The surface this nanobody covers is a mostly helical face of a DUF1320 domain-containing protein from Geobacteraceae, together with an adjoining loop. All structures and binding outcomes here come from computation, not from measurement.

Target: MYCTLEDIKKSRVQEARLIQLTDDADTGEVNEEAVNGAISDAGEMIDGFLRGRYPLPLNPVPGLIRTIALDLATYGIYGLKPEFELPKLVGDRYQTSTKLLMRIQDGKMDLYEKDEPAQVQASGGPAFIQGTSVFTEERLKNF

Starting nanobody: EVQLVESGGGLVQAGGSLRLSCVASGIELGLYVMAWYRQPPGNERDWVATIFLSRIRYADSVKGRFTVSRDNAKNTLYLQMNSLEPEDTATYYCWDKFHKIWGQGTLVTVSS

Residues are numbered sequentially along each chain, not by an antibody scheme. Each step changes the binder, and the residues it contacts are the target's.

## Step 1: F52L

Phe52 in CDR2 sits against Tyr75, Gly76, Leu80 and Tyr94. Would the model prefer the F52L variant to the starting design?

Result: No, predicted binding is far worse.

The binder no longer docks with any confidence. Leucine probably cannot fill the space that a flat ring occupies between these residues.

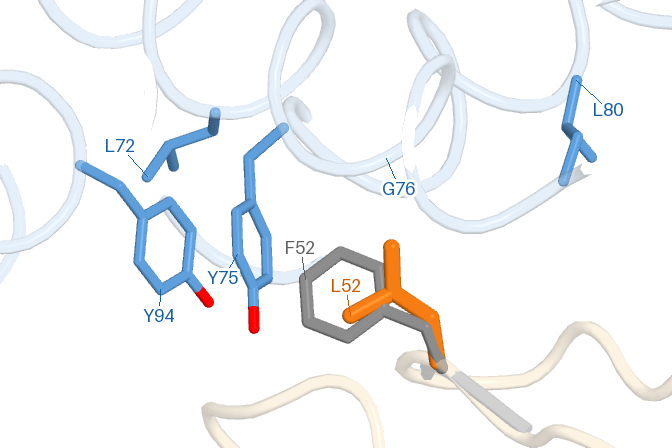
F52L near target Tyr75, Gly76 and Tyr94, with the old side chain gray, the new one orange and the target's residues blue. These views use one predicted model apiece and draw its polar contacts as dashes; the description keeps to bonds found in a majority of the models.

## Step 2: R55M

Arg55 in CDR2 lies along Ala34, Gly37, Asp41 and Leu80. Does predicted binding survive R55M intact?

Result: No, it weakens.

Met55 touches Ala38 and Leu80. Losing contact with Asp41 may matter in this setting, but the contacts offer no firm explanation.

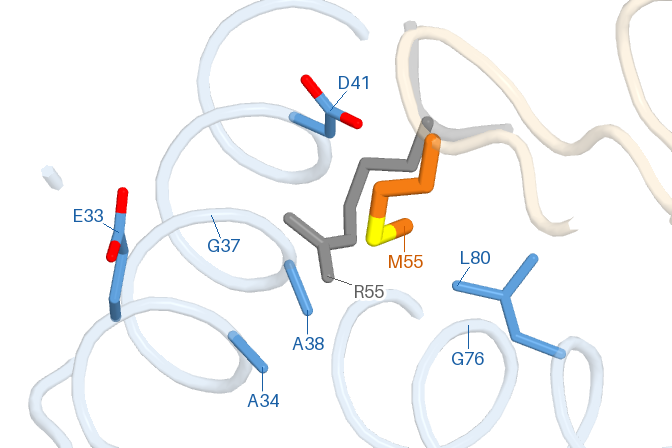
R55M near target Ala38, Asp41 and Leu80.

## Step 3: K97Y

Lys97 in CDR3 rests on Gly79 and hydrogen-bonds to the backbone of Tyr78, Gly79, Lys81 and Phe84. True or false: with K97Y, predicted binding falls below the best design so far.

Result: False; it is about as good.

Tyr97 keeps the bonds to Tyr78 and Phe84 and lies against Tyr78, Gly79, Pro82 and Leu86. The added packing may offset the lost bonds. Lysine stays.

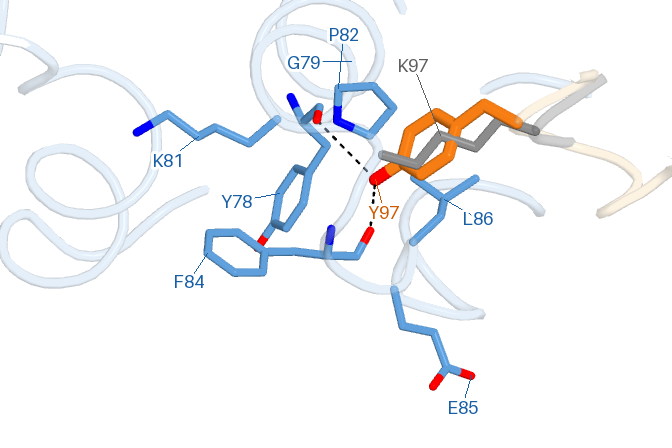
K97Y near target Tyr78, Pro82 and Phe84.

## Step 4: R57T

Arg57 in CDR2 forms a salt bridge with Asp24 and both touches Leu80 and bonds to its backbone, though it is close to positively charged Lys81. Would R57T make modelled binding worse or better?

Result: Much worse.

Thr57 makes no lasting contact. It is uncharged and apparently too short to reach arginine's partners.

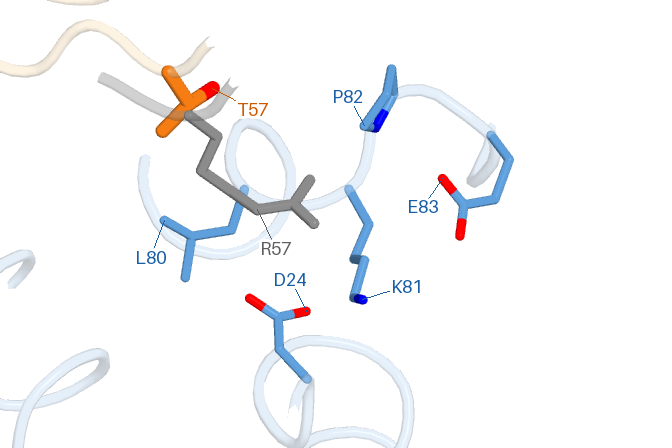
R57T near target Asp24, Leu80 and Lys81.

## Step 5: V33I/F98Y

Val33 in CDR1 touches Tyr75 and Gly79, with a backbone hydrogen bond to Tyr75. Phe98 in CDR3 meets Tyr75, Gly91 and Gln95. Does V33I/F98Y compromise predicted binding?

Result: No, it's an improvement, and both changes carry forward.

Ile33 keeps valine's contacts, Tyr98 adds Leu86, and the binder's Arg55 gains a salt bridge to Asp41. Slightly larger side chains may fit more snugly, but neither change can be credited alone.

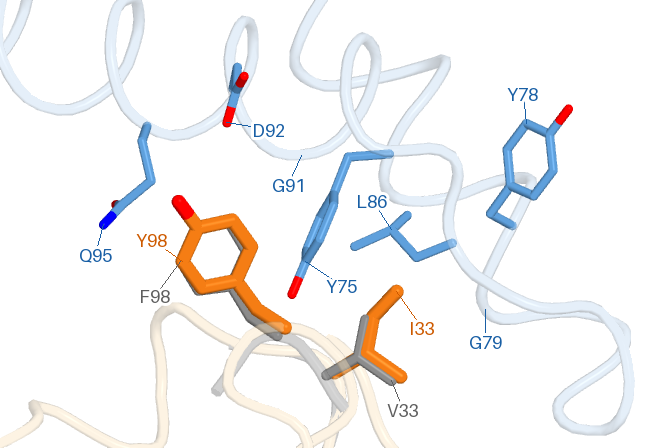
V33I/F98Y near target Tyr75, Gly79, Leu86 and Gln95.

## Step 6: L53V

Leu53 in CDR2 leans on Asp41 and Met45. Would the L53V variant be preferred over the best design so far?

Result: No; neither is predicted to bind better.

Val53 reaches the same partners, so a smaller nonpolar side chain seems sufficient. Leucine stays.

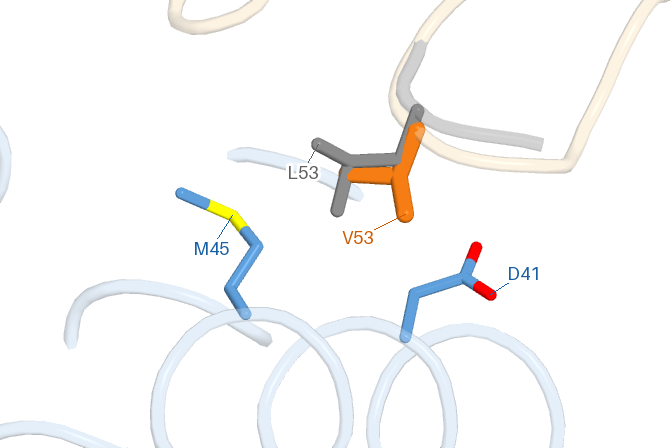
L53V near target Asp41 and Met45.

## Step 7: K97F/Y98F

Lys97 now touches Leu86 and bonds to the backbone of Tyr78 and Phe84, while Tyr98 meets Tyr75, Leu86, Gly91 and Gln95. Does computed binding come through K97F/Y98F intact?

Result: No, it weakens sharply.

Phe97 lies against the target much as tyrosine did, but its ring cannot donate those hydrogen bonds. Phe98 loses Leu86. The missing donor is a plausible cause, though the changes are not separated here.

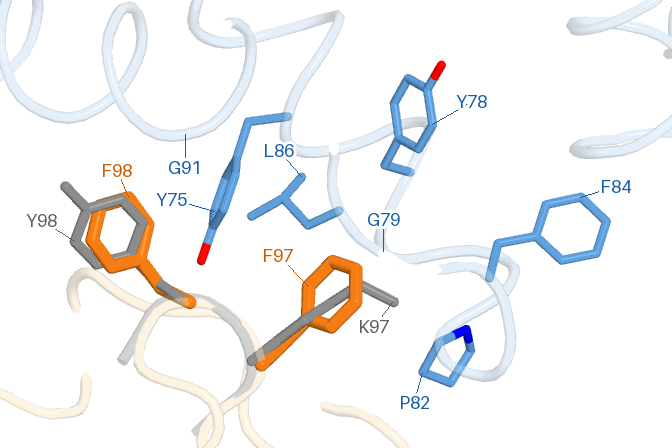
K97F/Y98F near target Tyr78, Phe84 and Leu86.

## Step 8: L31W/F52W

Leu31 in CDR1 makes a backbone hydrogen bond to Tyr94, and Phe52 sits against Tyr75, Gly76 and Tyr94. True or false: with L31W/F52W, the binder is expected to bind less well.

Result: True, predicted binding drops.

Trp31 adds Met45 and Phe49, while Trp52 adds Asp41, Leu72 and a hydrogen bond to Tyr94. The extra contacts don't explain the decline; either bulky ring may crowd the site.

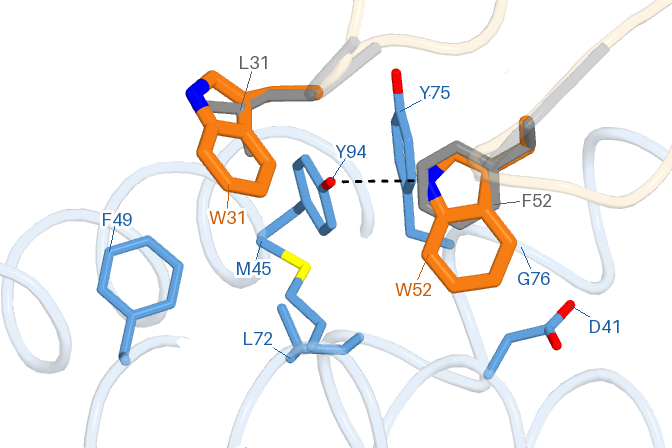
L31W/F52W near target Met45, Phe49, Leu72 and Tyr94.

## Step 9: H99R

His99 in CDR3 has no consistent partner on the target. Would H99R make predicted binding worse or better?

Result: Better, and the change is kept.

Arg99 hydrogen-bonds to Gln95, which the binder's Tyr32 releases, and the binder's Tyr98 gains a hydrogen bond to Asp92. Arginine's longer reach probably helps this polar patch come together.

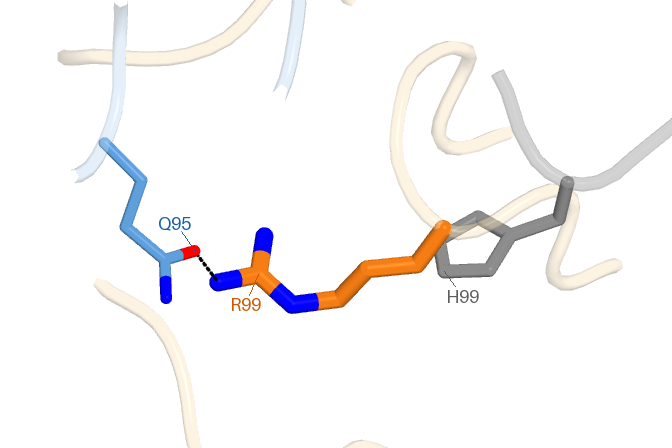
H99R near target Gln95.

## Step 10: Y32F

Tyr32 in CDR1 rests against Tyr94. Does Y32F compromise modelled binding?

Result: No, it roughly matches the best design so far.

Phe32 keeps the same contact, suggesting that the hydroxyl is dispensable. Tyrosine stays.

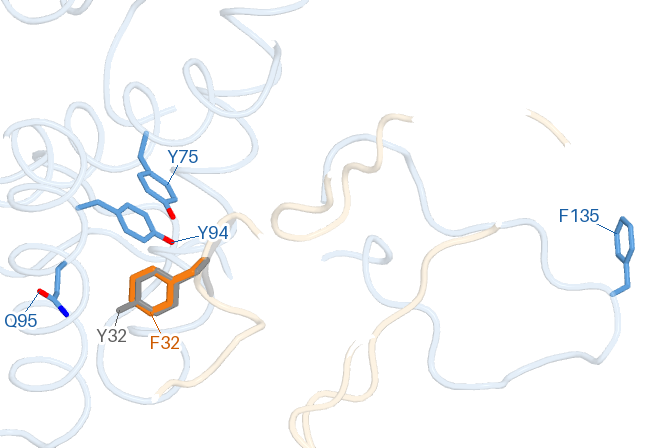
Y32F near target Tyr94 and Gln95.

## Step 11: E28T

Glu28 in CDR1 makes no persistent contact. Would the model favor the E28T variant?

Result: No; the two are predicted to bind about equally.

Thr28 finds no partner either, so this position likely contributes little. The change is dropped.

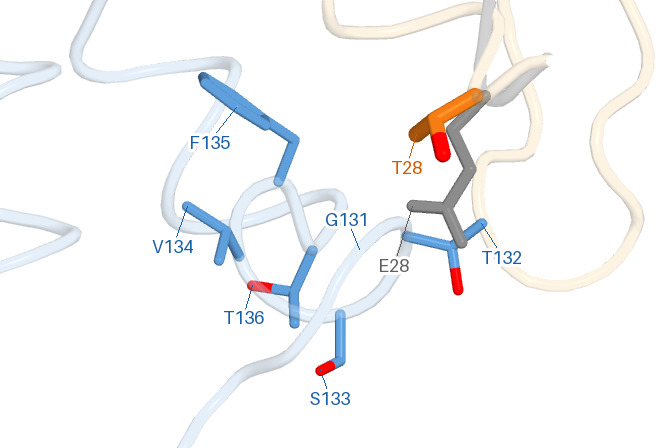
E28T with target residues Gly131 through Thr136.

## Step 12: R55M

Arg55 now lies along Gly37 and Asp41, with a hydrogen bond to the glycine's backbone and a salt bridge to the aspartate. Does predicted binding survive R55M in this design?

Result: Yes, and it improves, so Met55 is kept.

Methionine settles on Gly79 and Leu80, and the binder's Ser54 hydrogen-bonds to Asp41 in arginine's place. The same change hurt in step 2, so its value seems to depend on the intervening V33I/F98Y/H99R, which may seat the binder differently.

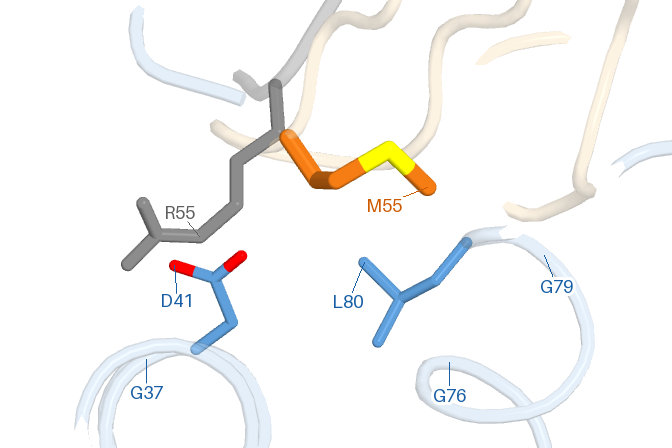
R55M near target Asp41, Gly79 and Leu80.

## Step 13: Y32V

Tyr32 rests on Tyr94 and again hydrogen-bonds to Gln95. True or false: Y32V lowers predicted binding.

Result: True, and by a wide margin.

Val32 only grazes Tyr75 and Tyr94. Since phenylalanine was tolerated, the aromatic ring is probably what matters.

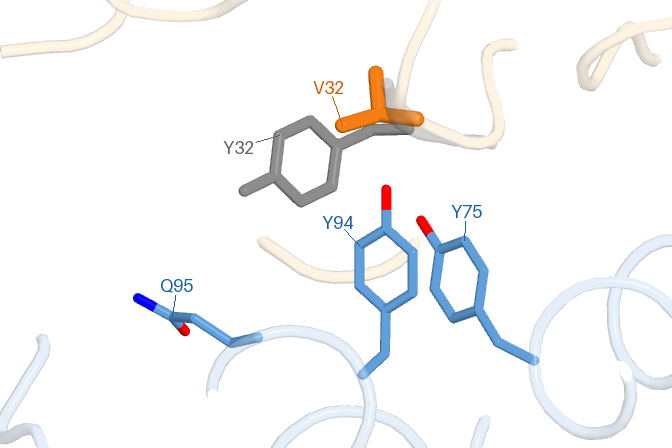
Y32V near target Tyr75, Tyr94 and Gln95.

## Step 14: K97Y

Lys97 still touches Leu86 and bonds to the backbone of Tyr78 and Phe84. Would K97Y make computed binding worse or better here?

Result: Worse.

Tyr97 bonds to the backbone of Phe84 and Leu86 instead, and the binder's Ser54 loses its backbone bond to Asp41. That loss also accompanied the neutral result in step 3, so the contacts leave the difference unexplained.

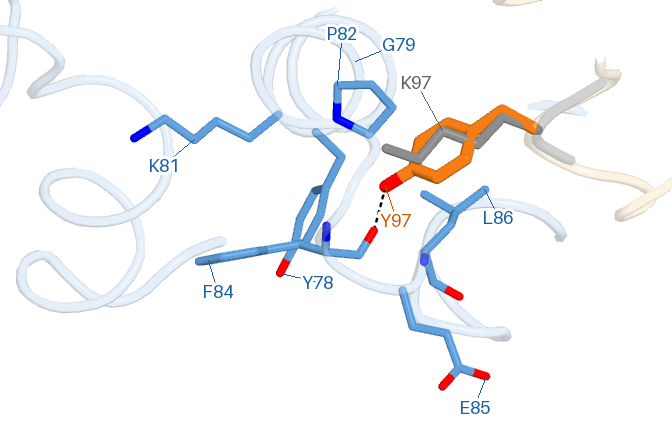
K97Y near target Tyr78, Phe84 and Leu86.

## Step 15: L31I/L53D

Leu31 bonds to Tyr94 through the backbone, and Leu53 leans on Asp41 and Met45. Does L31I/L53D compromise predicted binding?

Result: Yes, severely.

Ile31 keeps the bond and adds Met45 and Thr98. Asp53 gives up leucine's packing and brings a negative charge beside Asp41. Repulsion is the likely problem, although a cost from Ile31 cannot be excluded.

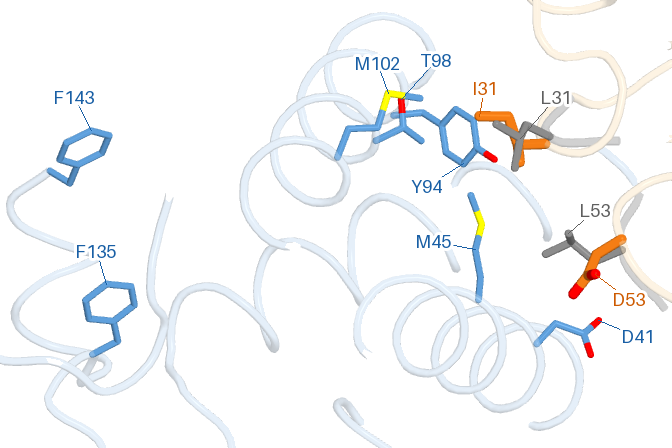
L31I/L53D near target Asp41, Met45 and Tyr94.

## What this target wants

The overall best design comes from step 12. It carries V33I/R55M/F98Y/H99R and is predicted to bind far better than the start, with a confidently modelled interface.

Final nanobody: EVQLVESGGGLVQAGGSLRLSCVASGIELGLYIMAWYRQPPGNERDWVATIFLSMIRYADSVKGRFTVSRDNAKNTLYLQMNSLEPEDTATYYCWDKYRKIWGQGTLVTVSS

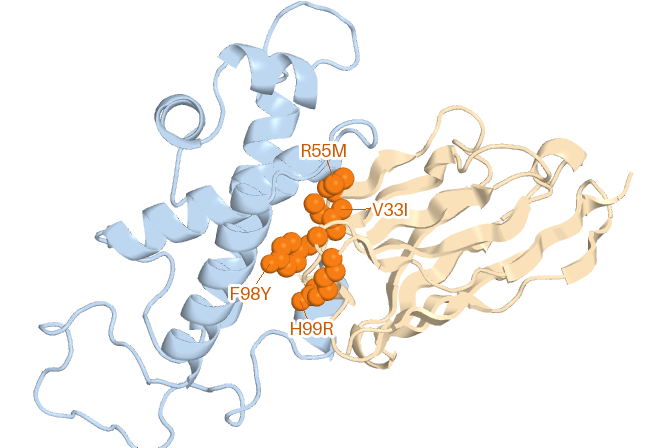
The final complex, with the target pale blue, the binder pale orange and side chains that differ from the start as orange spheres.

The predictions favor aromatic rings around the target's Tyr75 and Tyr94: phenylalanine at binder position 52, and tyrosine or phenylalanine at 32. Position 97 appears to need a hydrogen-bond donor for the target backbone around Tyr78 and Phe84, with lysine the safest choice. Ile33 and Tyr98 help as a pair.

Beside the target's Asp41 and Met45, the models favor leucine or valine at 53 and retain the hydrogen bonds of the binder's Ser54. Methionine at 55 suits the target's Gly79 and Leu80, but helps only in the later design. Arginine is favored at 57 and 99, although neither holds a steady contact in the final model.

The predictions argue against shrinking positions 32, 52 or 57. They also warn, from paired changes only, against tryptophans at 31 and 52, phenylalanine at 97, and a negative charge facing the target's Asp41.